# Tuning a minibinder against small nuclear ribonucleoprotein E

The starting design was a 92-residue minibinder that laid an N-terminal loop and two helices against small nuclear ribonucleoprotein E. All structures and binding effects described here were computed, not measured.

Target sequence: MSGRQQRVMIQPINVIFRHLQQQTRVSLWLYDNVEYRLEGKIIGFDEFMNVTLADAEEVHMNAQKDRKPLGRLLLKGDNITLIQPAM

Starting design: GPTLNPKSYVESDETPEEILNNIQGYIKMVEEKKEEYTERLINMLISAIKDQIKQVYLNIPESEEAKKAKKELLKRLKELKKEYKELKKKNQ

Backbone model:
């Protein structure tokens, strides 16, 4: 990693595509709700950038609240502000 | 900060080589699943992969080898779109 130059820029759909291909668990920030984030594995998406998550959980920013298992769900793309690896 | 606006960009921690490997995987995934995709989804994916090809080659020193490799990837995308249109004609 030494000698790295300018980083490559990527568009959001390619971020989704990468996580789908790599089967990584992600954390999704919501546009109209800052009280919790959704975690899950991306297993599908469509042309509107709606995303299907498997093994999804509601993860509260208040750490005293338990994570809420949600199973599989569809999240509308216009509600997603940010996608990052879960960890 | 980063958003899901299709015109926005985020920085990748991956090297250009890793990103090129991702691009090959994206193309293969689209080739394998194109029958399941709508035309709007295929067009969006091809456009996004094309943009990723352009972005990664901005970070690769120009050479005749790099120009040829970039052209081959773009050619594969053209062929993929043509194959999709042929597939949809047969399924109609």
């Amino acid at each position: 990693m030494s000698g790295r130059q300018q980083r490559v820029m990527i568009q959001p759909i390619n971020v989704i595509f990468r996580h789908l291909q790599q089967q990584t668990r992600v954390s999704l920030w919501l546009y109209d709700n800052v009280e919790y984030r959704l975690e899950g594995k991306i297993i599908g998406f469509d042309e509107f950038m709606n995303v299907t998550l498997a093994d999804a959980e509601e993860v509260h920013m208040n750490a005293q609240k338990d994570r809420k298992p949600l199973g599989r769900l569809l999240l509308k793309g216009d509600n997603i502000t940010l996608i990052q690896p879960a960890m | 900060g980063p958003t899901l606006n299709p015109k926005s960009y985020v920085e990748s921690d991956e090297t250009p080589e890793e990103i090129l490997n991702n691009i090959q995987g994206y193309i293969k995934m689209v080739e394998e699943k194109k029958e399941e995709y709508t035309e709007r989804l295929i067009n969006m994916l091809i456009s996004a992969i094309k943009d990723q090809i352009k972005q990664v080659y901005l970070n690769i020193p120009e050479s005749e080898e790099a120009k040829k490799a970039k052209k081959e990837l773009l050619k594969r995308l053209k062929e993929l779109k043509k194959e999709y249109k042929e597939l949809k004609k047969k399924n109609q």

The binder's loop ran alongside the target's N-terminal segment, with binder V10 and S12 pairing backbone to backbone with target I10 and V8. Helix 1 lay across the target helix bearing F17, R18 and Q21. Helix 2 stretched from target F45 and E47, past F17, to V8.

## 1. Y26K

Binder Y26, on helix 1, rested against target F17, R18 and Q21. With lysine there, the mutant came out ahead in the prediction and became the baseline, the design to build on. K26 still touched target F17 and R18 and added hydrogen bonds to the side chain and backbone of N14. Its long stem probably preserved packing while its amine reached polar partners.

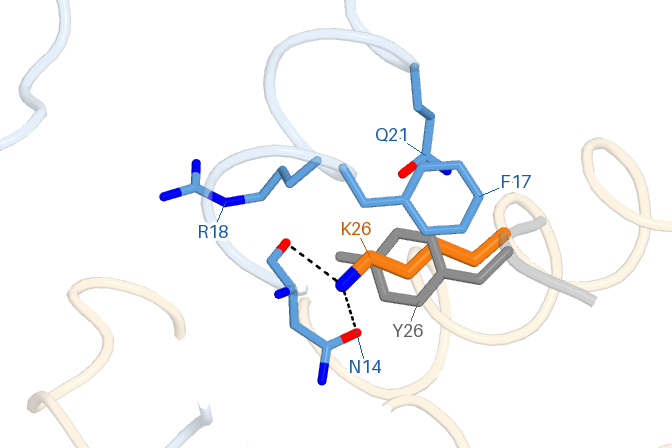
Y26K, with the old side chain gray, the new one orange, and target N14, F17, R18 and Q21 blue. Dashes in these pictures mark polar contacts in a single prediction; the discussion ignores those that don't recur across predictions.

## 2. K26I

Isoleucine replaced the lysine that bonded to target N14 and leaned on F17 and R18. The prediction put this mutant far behind, with no reliable placement on the target. A short, branched hydrocarbon presumably lacked the reach and polar tip that both lysine and tyrosine offered.

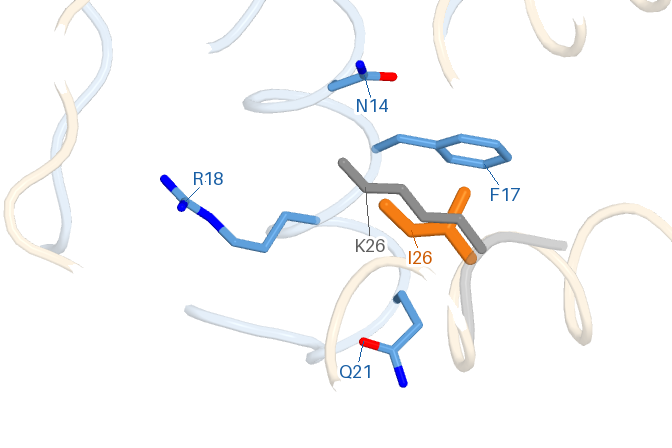
K26I beside target N14, F17, R18 and Q21.

## 3. V10I

In the binder's loop, V10 paired with the backbone of target I10. Isoleucine finished about level in the prediction and was not kept. It retained the pairing and added packing against target I10 and V15, suggesting that the backbone mattered more here than extra bulk.

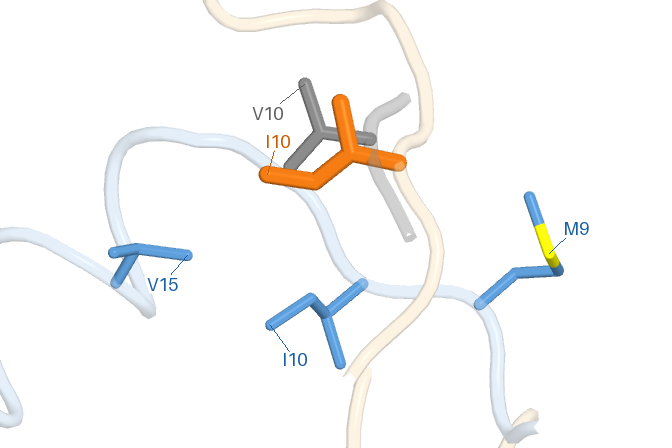
V10I with target M9, I10 and V15.

## 4. L45Y

Binder L45, on helix 2, sat against target F17 and F45. Tyrosine came out far ahead in the prediction and joined K26 in the baseline. It touched the same phenylalanines, so the partners alone did not explain the gain, but a broad ring may have fitted this aromatic patch better.

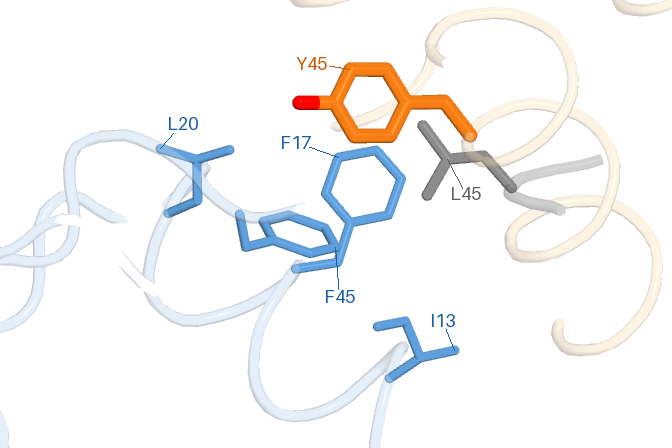
L45Y among target I13, F17, L20 and F45.

## 5. Q52E

Further along helix 2, binder Q52 lay against target N14. Substituting glutamate moved the design ahead in the prediction, and the change was carried forward. E52 kept that contact, while binder N22 gained a hydrogen bond to target Q22 and binder N59 to the backbone of target R7. The negative charge may have suited this arginine-rich region, although E52 formed no salt bridge.

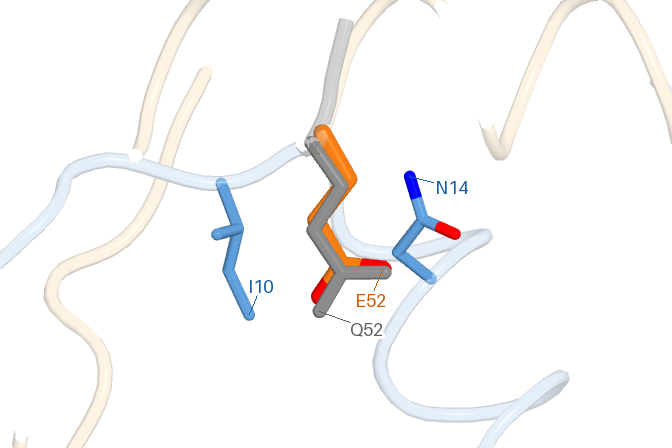
Q52E near target I10 and N14.

## 6. I49R

Binder I49, also on helix 2, touched target F17. The arginine mutant fell far behind in the prediction. No dependable bound arrangement emerged, plausibly because a long, charged side chain was hard to bury beside that ring.

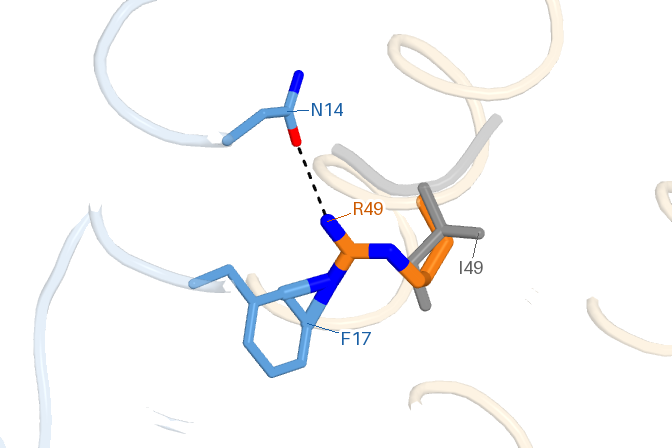
I49R with target N14 and F17.

## 7. N59V

On helix 2, binder N59 hydrogen-bonded to the backbone of target Q6 and R7 and touched V8. Valine left the prediction essentially unchanged, so asparagine stayed. V59 lay against target Q6 and V8; either this packing offset the lost bonds or they had contributed little.

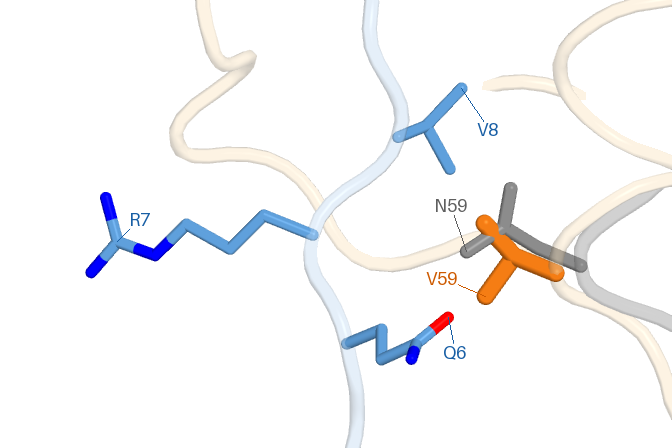
N59V alongside target Q6, R7 and V8.

## 8. A48T

Binder A48 tucked its methyl from helix 2 against target I13 and F17, and its backbone bonded to N14. Threonine came out behind in the prediction. It kept the bond and touched target N14 and F17 but lost I13, as though the space was too tight for a branched side chain.

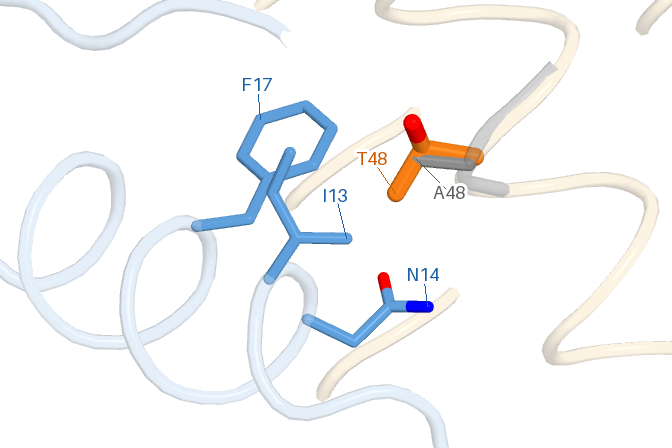
A48T next to target I13, N14 and F17.

## 9. Y45K

In the baseline, binder Y45 now contacted target L20 as well as F17 and F45. Lysine dropped the design far behind in the prediction, and its position on the target became uncertain. A flexible, charged chain was probably a poor match for this hydrophobic patch.

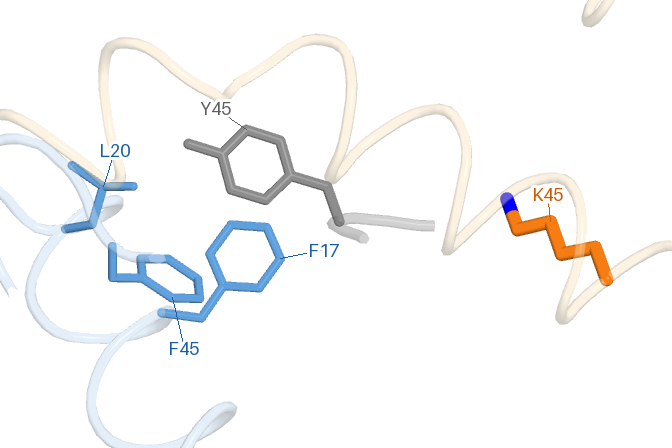
Y45K, overlaid on the baseline's pose, with target F17, L20 and F45.

## 10. Y45L

This substitution restored the original leucine where binder Y45 met target F17, L20 and F45. In the prediction it landed far behind. Leucine touched both phenylalanines but missed L20, suggesting that hydrophobicity without the ring's reach was insufficient.

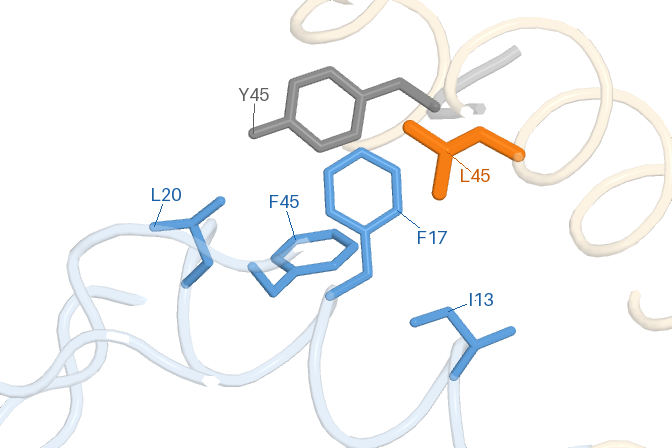
Y45L with target I13, F17, L20 and F45.

## 11. V56F

Binder V56, on helix 2, met target V8. Enlarging it to phenylalanine put the mutant behind in the prediction. The ring found no new partner, and binder N59 lost its bond to the backbone of target Q6. Contacts appeared elsewhere, but the bulk may have disturbed the local fit.

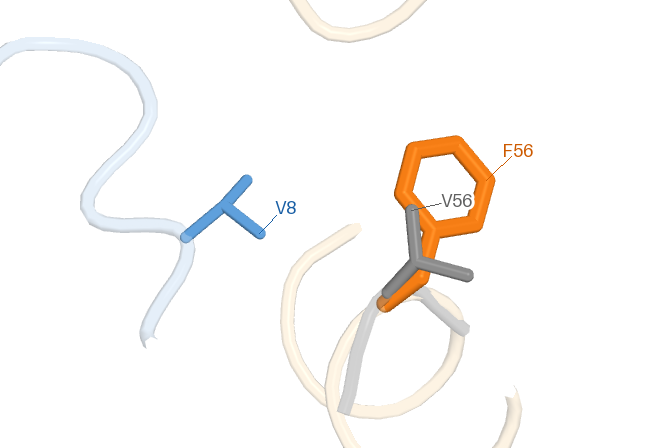
V56F beside target V8.

## 12. Y45I

Isoleucine took the place of binder Y45 against target F17, L20 and F45. It came out far behind in the prediction. Like leucine, it retained the phenylalanines and lost L20, supporting the inference that this site favored a large aromatic side chain.

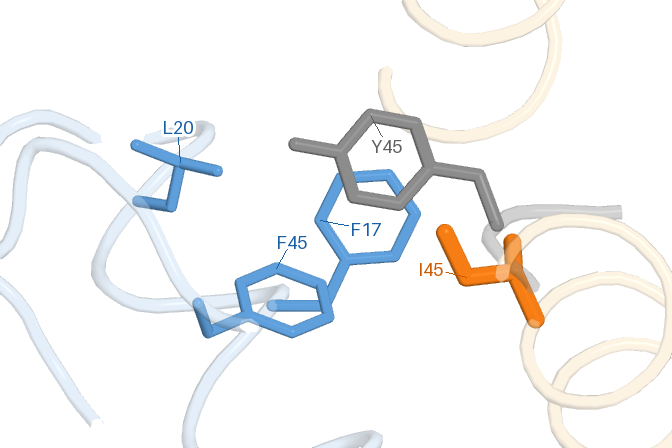
Y45I among target F17, L20 and F45.

## 13. E14P

From the binder's loop, E14 formed a salt bridge with target R18. The prediction placed the proline mutant far behind. The binder shifted: P14 paired with the backbone of target V8, while binder Y9 left target M9 and I10. Both the lost charge and proline's constrained backbone could have contributed.

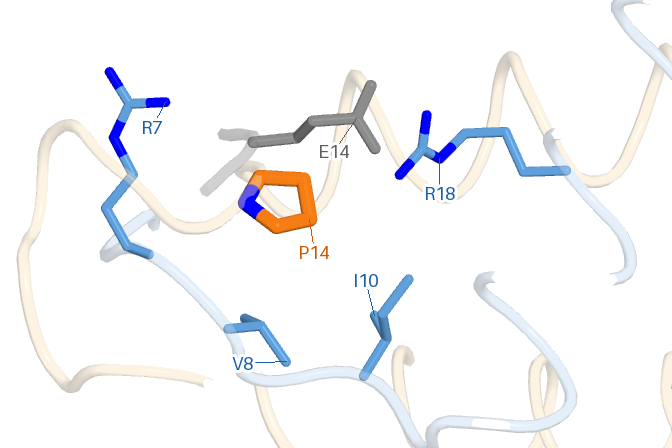
E14P with target R7, V8, I10 and R18.

## 14. A48G

Glycine removed the methyl that binder A48 held against target I13 and F17. This mutant ended far behind in the prediction. The backbone bond to target N14 survived, but the packing vanished and binder K26 lost its bond to the N14 side chain. An empty space and glycine's low helix propensity were both plausible causes.

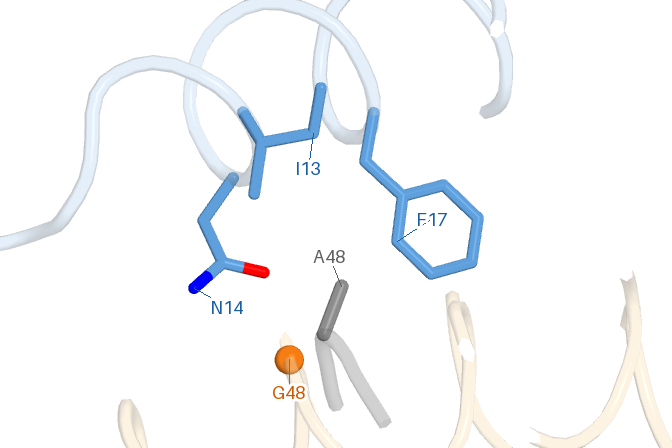
A48G near target I13, N14 and F17.

## 15. Q55F

Binder Q55 extended from helix 2 to target M9. Phenylalanine came out far behind in the prediction. It still touched M9, but binder D51, V56 and N59 lost contacts with target Q11, V8 and Q6, respectively. The rigid ring may have wedged the helix away from that segment.

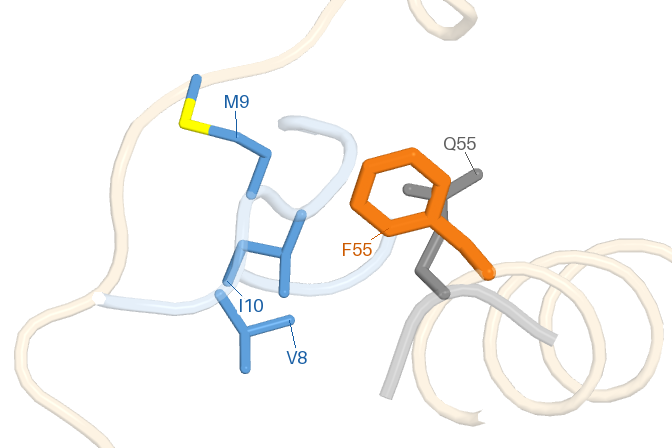
Q55F alongside target V8, M9 and I10.

## 16. T3P

Near the binder's N terminus, T3 only grazed target T81. Proline came out ahead in the prediction and was kept. P3 settled against target Y31 and D78, and binder L4 paired with the backbone of target I80. Proline may have steadied this arrangement, which threonine had also adopted in the Y45L and Y45I mutants.

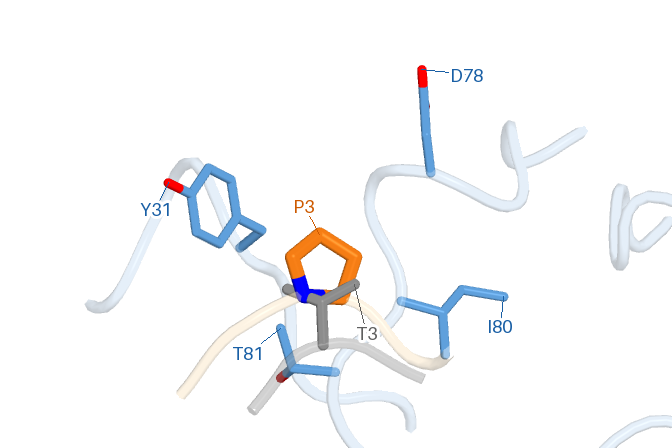
T3P with target Y31, D78, I80 and T81.

## What the predictions favored

The best design combined T3P, Y26K, L45Y and Q52E. It came out far ahead of the start in the prediction, with a confidently modelled interface.

Final design: GPPLNPKSYVESDETPEEILNNIQGKIKMVEEKKEEYTERLINMYISAIKDEIKQVYLNIPESEEAKKAKKELLKRLKELKKEYKELKKKNQ

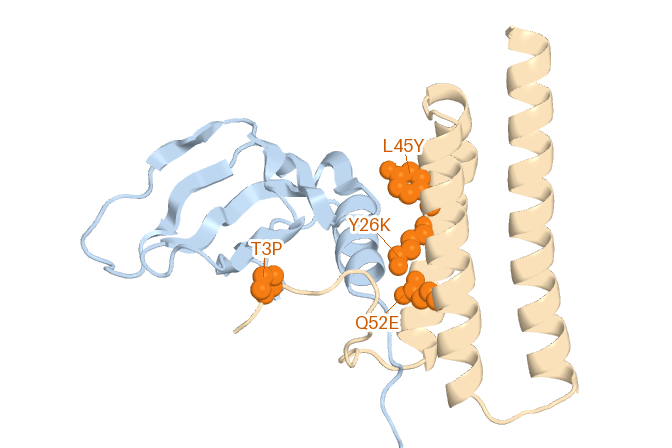
The final complex, with the target pale blue, the binder pale orange and the side chains changed by T3P, Y26K, L45Y and Q52E as orange spheres.

The predicted interface centered on target F17 and its neighbors. There the predictions favored tyrosine at binder position 45, spanning target F17, L20 and F45, with a snug alanine at binder 48 and a hydrophobic isoleucine at 49. At the polar rim they preferred binder K26 and E52, both meeting target N14. In the binder's loop they favored P3 against target Y31 and D78, and E14 opposite target R18, with backbone pairing to target V8, I10 and I80.

The predictions argued against aliphatic or positively charged replacements at binder 45, arginine at 49, isoleucine at 26, glycine or threonine at 48, proline at 14, and phenylalanine at 55 or 56. Binder positions 10 and 59 tolerated small hydrophobic substitutions without predicted benefit.